Engineer: The target is the ribonuclease P protein component: MLQKRYRLPPRLFNYIYDKGKKFRNEYGMLIATSYSSDITPKFGFVVSKKIGDAPDRHRMTRLLRVIVHESIEEFDLKDNGYIYEYIAFRFCDDYHELKKSFQKLLKKSIEYEKSNTLDN

The starting nanobody, numbered sequentially like the target, is: QVQLVESGGGLVQAGGSLKVSCAASGRTLGNRPVAWFRQAPGKEREFVSGIVGEDGTKYADSVKGRFTISRDNTKNTVSLQMDSLKPEDTAVYYCAAFRGFNGSISNPDNYAYWGQGTQVTVSS

Backbone model:
Amino acid sequence: MLQKRYRLPPRLFNYIYDKGKKFRNEYGMLIATSYSSDITPKFGFVVSKKIGDAPDRHRMTRLLRVIVHESIEEFDLKDNGYIYEYIAFRFCDDYHELKKSFQKLLKKSIEYEKSNTLDN
Amino acid sequence: QVQLVESGGGLVQAGGSLKVSCAASGRTLGNRPVAWFRQAPGKEREFVSGIVGEDGTKYADSVKGRFTISRDNTKNTVSLQMDSLKPEDTAVYYCAAFRGFNGSISNPDNYAYWGQGTQVTVSS
Repeated sequence: MLQKRYRLPPRLFNYIYDKGKKFRNEYGMLIATSYSSDITPKFGFVVSKKIGDAPDRHRMTRLLRVIVHESIEEFDLKDNGYIYEYIAFRFCDDYHELKKSFQKLLKKSIEYEKSNTLDN
Repeated sequence: QVQLVESGGGLVQAGGSLKVSCAASGRTLGNRPVAWFRQAPGKEREFVSGIVGEDGTKYADSVKGRFTISRDNTKNTVSLQMDSLKPEDTAVYYCAAFRGFNGSISNPDNYAYWGQGTQVTVSS
């Protein structure tokens, strides 16, 4: 379960959308940016009414929270100073499919930042 | 090419204070994570303190409350104010900058640019 300290405050959703780098696939979009006031990563989810009814949306959001909790450890993110917003494009309640899709976007964001070096 | 140069090391008595600084040249650090690591003889390099952006900071438990990291982007520098120094703080202090922007700031594998180090010696 995703700890409260890793949850994106509501006021930052627009900030990320405006400032962040966007990574997308057919299931959704992950938006990422560094945030200067806290090293603890923050994740927020936008699962709108077009995705499904309230029970389905809540179930998908709970799965995403589990996936993020696991991803923080798997990708070594616990103090990276980044904030993230995930916008779902379609409904998915299959844990393995949703995790694979989400982690593909997370990996793209990490690889993008690795290319932002001081070497050139 | 970026170069990191540490300064401000020296000999100080226990209980004293010292400020070490890391100046970057060749490239602007901006909001890129920067950290101080230290290594005492016969020991592995350990994380001391890191900063992301202007004021996102982390400290090793052994230095919390005694050390303060800060950054000045107009001077392209990162500094570590070390107060209440103990003999156990004796080490070479290294400044390092992140390879990118993503990853744990306490993990030395995420840093690609390292200074030469500055010796801090705390006598009893």

Analyst: All structures and binding outcomes here are predictions, with no measurements behind them.

Engineer: What does the first trial, D55S/N102F in CDR2 and CDR3, do?

Analyst: Predicted binding is essentially unchanged, so the starting design stays. With or without these changes, the binder has no reliable placement from which to read contacts.

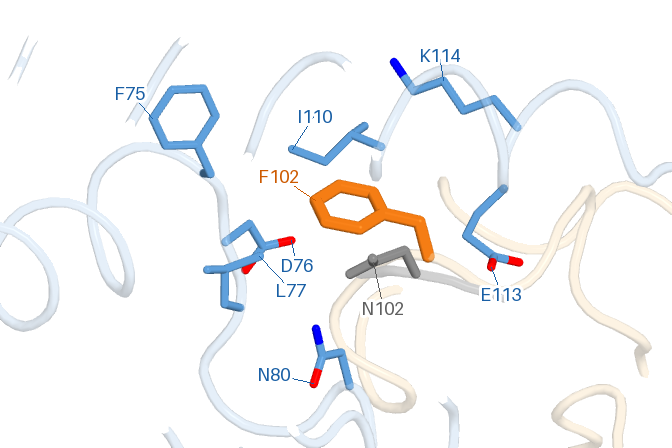
N102F near target Asn80 and Ile110, with the old side chain gray, the new one orange and target residues blue. Throughout, dashed lines are the polar contacts of just the one model drawn; the description keeps to bonds found in a majority of the models.

Engineer: What about R32I/G103F, in CDR1 and CDR3?

Analyst: That is computed to be unfavorable. The two hydrophobic side chains leave the placement uncertain, so contacts cannot explain the decline.

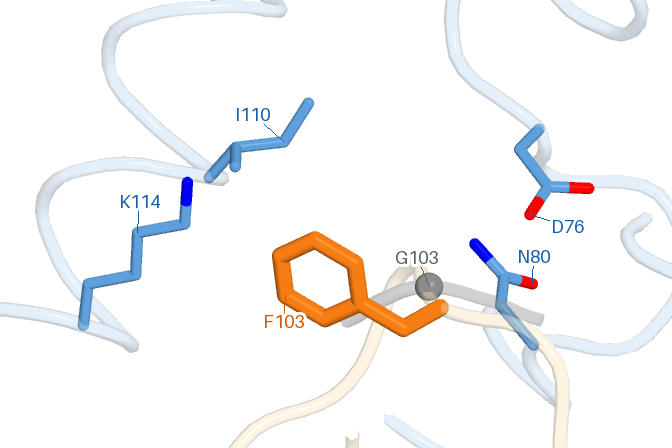
G103F with target Asp76, Asn80, Ile110 and Lys114.

Engineer: And D55S/G56Y in CDR2?

Analyst: Predicted binding is reduced. The loop loses a charge and gains a ring, but there is still no dependable interface to interpret.

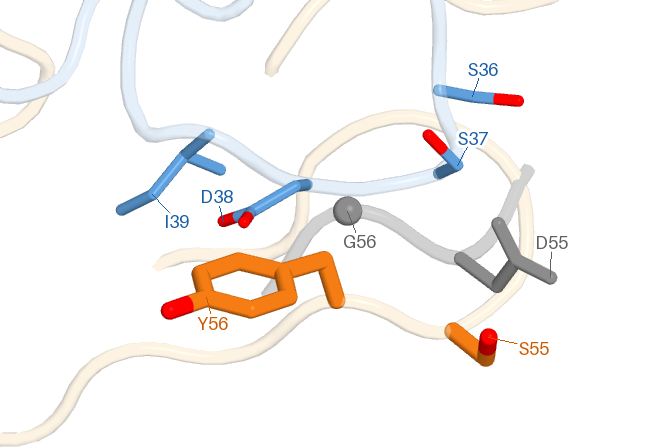
D55S/G56Y beside target Ser36 through Ile39.

Engineer: How does N102G/S104N in CDR3 fare?

Analyst: Predicted binding is greatly improved, making this the best design so far. The binder now docks in a defined way. Its Asn104 hydrogen-bonds to and rests against target Asp76, while Gly102 grazes target Asn80, Tyr82, Tyr84, Ser109 and Ile110. Glycine may let the loop fit a tight space, and an amide suits the acidic Asp76, but neither change is isolated.

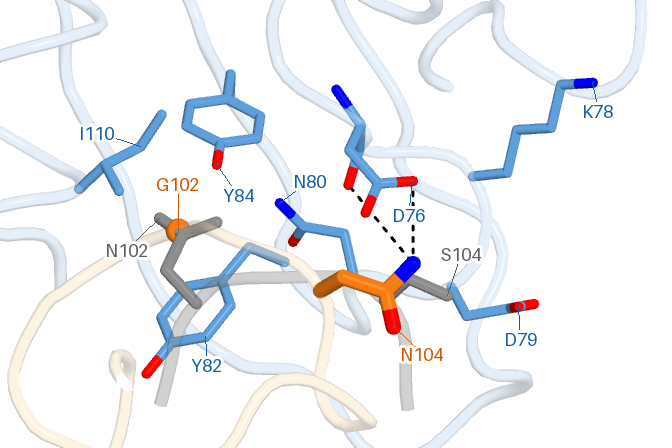
N102G/S104N with target Asp76, Asn80, Tyr82 and Ile110.

Engineer: With that pair carried forward, what does V52A in CDR2 do?

Analyst: It is computed to be unfavorable. Binder Val52 sits against target Ile39 and Gly81, which alanine hardly reaches. Losing two methyl groups probably loosens the packing.

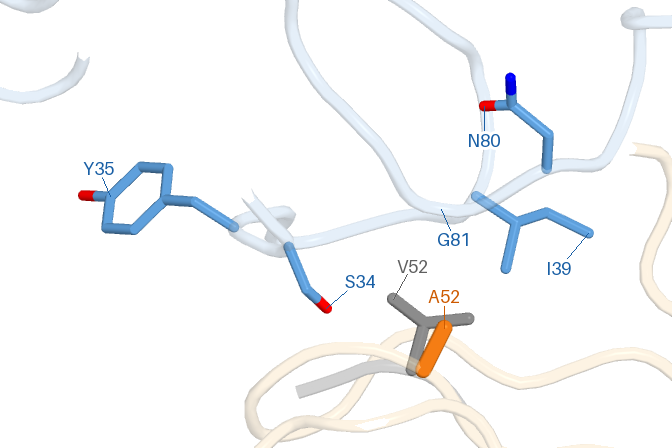
V52A near target Ile39 and Gly81.

Engineer: What happens with R99L/N104M in CDR3?

Analyst: Predicted binding is reduced. The binder docks differently: position 99 leaves target Glu113 for Ser34, Tyr35 and Ser36, and position 104 trades its hydrogen bond with target Asp76 for contact with Asn120. Hydrophobic side chains are plausibly poor partners for those two acids.

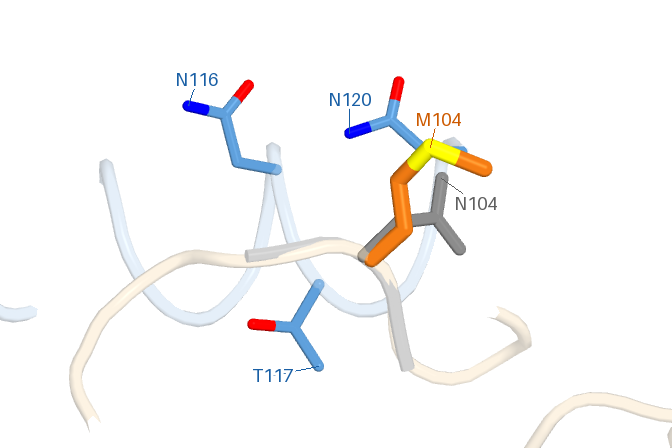
N104M near target Asn116, Thr117 and Asn120, with the old binder overlaid on the new pose.

Engineer: And T57V/F98Q, in CDR2 and CDR3?

Analyst: The pair is computed to be strongly favorable and joins the best design so far. Position 57 only brushes target Ile39 either way, and Gln98 gives up the contact Phe98 makes with target Tyr82.

The benefit seems to come from a shift of the binder. Its Arg32 gains a salt bridge to target Glu113, its Val52 meets target Tyr82, and its Asn76 reaches target Leu118, although its Asn104 loses a hydrogen bond to target Asp76. Either change, or both, could be responsible.

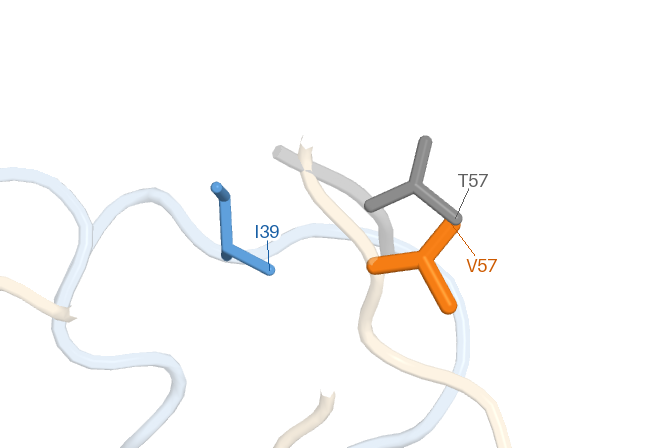
T57V beside target Ile39.

Engineer: What does G102E do in CDR3?

Analyst: Predicted binding is sharply reduced. Binder Gly102 hydrogen-bonds through its backbone to target Asn80, whereas with glutamate no reliable complex emerges. The designs with asparagine or phenylalanine here also lack one, which suggests little room for a side chain or a need for glycine's flexibility.

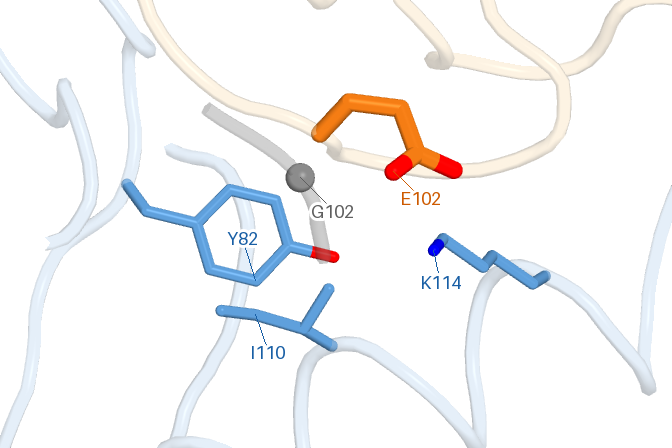
G102E with target Tyr82, Ile110 and Lys114.

Engineer: How about G53N in CDR2?

Analyst: This change is computed to be unfavorable. Asparagine presses against target Ser34, which glycine only skims, but binder Phe101 loses its backbone hydrogen bond with target Ser109. Added bulk in one loop may unseat another.

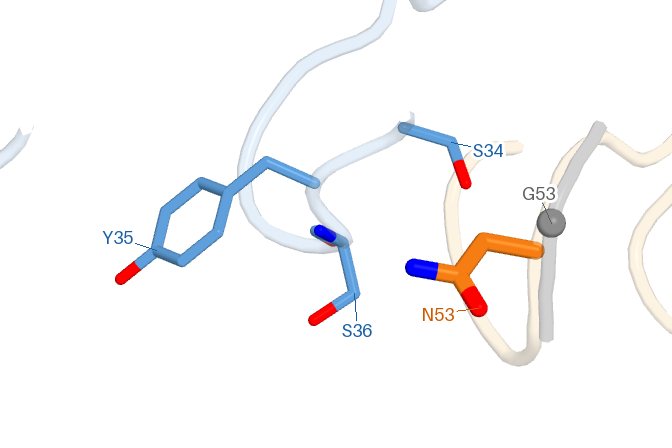
G53N beside target Ser34, Tyr35 and Ser36.

Engineer: What comes of R27V/Y113H, in CDR1 and CDR3?

Analyst: Predicted binding is greatly reduced. Binder Arg27 forms a salt bridge with target Glu113, and binder Tyr113 hydrogen-bonds to the same residue. Valine merely brushes target Asn120, and histidine finds no lasting partner.

The binder also shifts, losing its Arg32 salt bridge and the packing of Pro33 and Val52 against target Tyr82. New contacts from Val52 to target Ile39 and Phe101 to target Glu113 apparently cannot compensate.

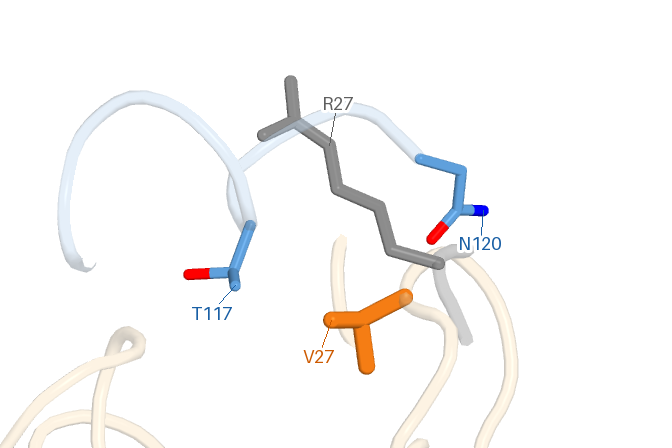
R27V near target Thr117 and Asn120, with the old binder overlaid on the new pose.

Engineer: And T28I/I105P, in the same two loops?

Analyst: The combination is computed to be unfavorable. Binder Ile28 touches target Leu118 less than threonine does. Binder Ile105 lies against target Asn80 and shares a backbone hydrogen bond with target Asp79; proline, which has no backbone NH, simply rests on Asp79.

Binder Val52 also moves from target Tyr82 to Ile39, while binder Gly100 and Asn76 lose their links to target Tyr82 and Leu118, respectively. The cost cannot be assigned to one change.

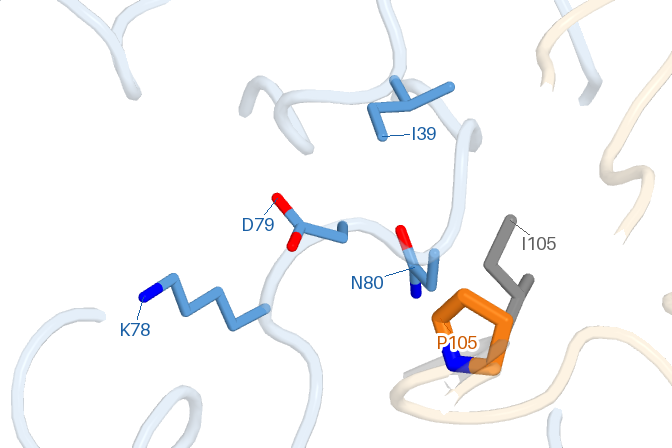
I105P with target Ile39, Lys78, Asp79 and Asn80.

Engineer: What does D55Y in CDR2 give?

Analyst: Predicted binding is improved, and Tyr55 enters the best design so far. Both side chains lie against target Ser36, and binder Asn76 loses contact with target Leu118, so the contacts do not explain the gain. A broader surface or the removal of a charge may help.

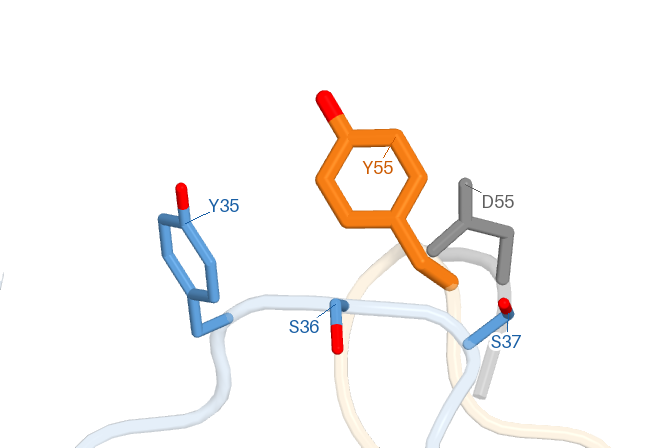
D55Y beside target Tyr35, Ser36 and Ser37.

Engineer: How does G26L/I105S, in CDR1 and CDR3, compare?

Analyst: It is computed to be unfavorable. Previously unengaged, binder position 26 gains a backbone hydrogen bond with target Leu118, and neighboring Arg27 and Thr28 add contacts around target Asn116 and Leu118. However, Ser105 loses isoleucine's backbone bond to target Asp79 and its packing against Asn80.

Also lost are binder Val52 against target Tyr82, binder Lys58 against target Ile39, and the backbone bond from binder Gly100 to target Ile110. The central losses seem to outweigh the gains along the target's tail.

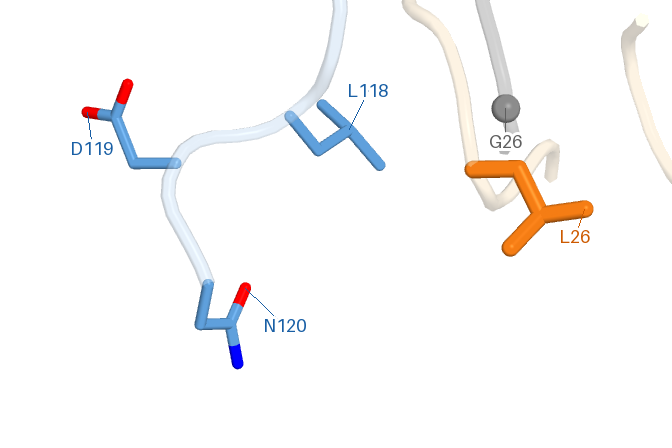
G26L with target Leu118, Asp119 and Asn120.

Engineer: What about N31R in CDR1?

Analyst: Predicted binding is reduced. The backbone hydrogen bond from binder Asn31 to target Tyr82 gives way to an arginine hydrogen bond to target Ser34. Binder Gly100 gains a backbone bond with target Tyr112, but binder Tyr55 leaves target Ser36. The original contacts may be worth more than their replacements.

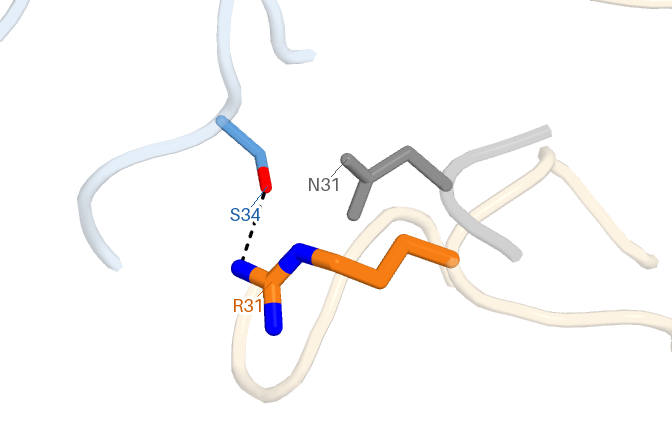
N31R beside target Ser34.

Engineer: And T28I/N104L, in CDR1 and CDR3?

Analyst: That is computed to be strongly unfavorable, and the docking becomes uncertain. Beforehand, binder Thr28 only grazes target Lys114, whereas binder Asn104 nestles against target Asp76 and Lys78 and hydrogen-bonds with the backbone of each. Leucine's side chain cannot hydrogen-bond, making it the likelier cause, though T28I may contribute.

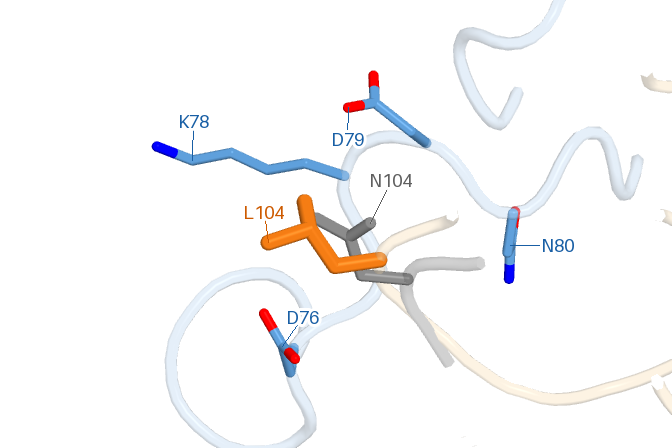
N104L with target Asp76, Lys78, Asp79 and Asn80.

Engineer: Which design is best overall?

Analyst: The one carrying D55Y/T57V/F98Q/N102G/S104N, with a confidently modelled interface and predicted binding greatly improved over the start: QVQLVESGGGLVQAGGSLKVSCAASGRTLGNRPVAWFRQAPGKEREFVSGIVGEYGVKYADSVKGRFTISRDNTKNTVSLQMDSLKPEDTAVYYCAAQRGFGGNISNPDNYAYWGQGTQVTVSS

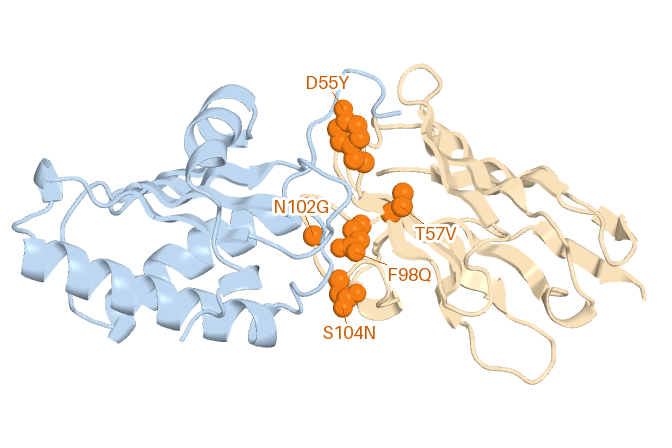
The final complex, with the target pale blue, the binder pale orange and side chains that differ from the start as orange spheres.

Engineer: What does this target want from a binder?

Analyst: The predictions favor positive charges and hydrogen-bond donors around target Glu113, supplied by binder Arg27, Arg32, Arg99 and Tyr113.

They also favor a close-fitting CDR3. Its aromatic Phe101 sits among target Lys21, Phe23, Ala32, Tyr82 and Tyr112, flanked by Gly100 and Gly102, which bond through their backbones. Binder Asn104, Asn107 and Asn110 offer polar partners around target Asp76, and binder Ile105 provides both bulk and a backbone bond to target Asp79.

In CDR2, the preferred residues are a hydrophobic Val52 against target Gly81 and Tyr82, a small Gly53, and Tyr55 against target Ser36, with Lys58 forming a salt bridge to target Asp79. Binder Val57 and Gln98 are favored as a pair despite little direct contact.

The predictions argue against larger residues at binder positions 53 and 102, a smaller one at 52, hydrophobic replacements for the partners of the target's acids, and peripheral contacts gained at the expense of those around target Tyr82.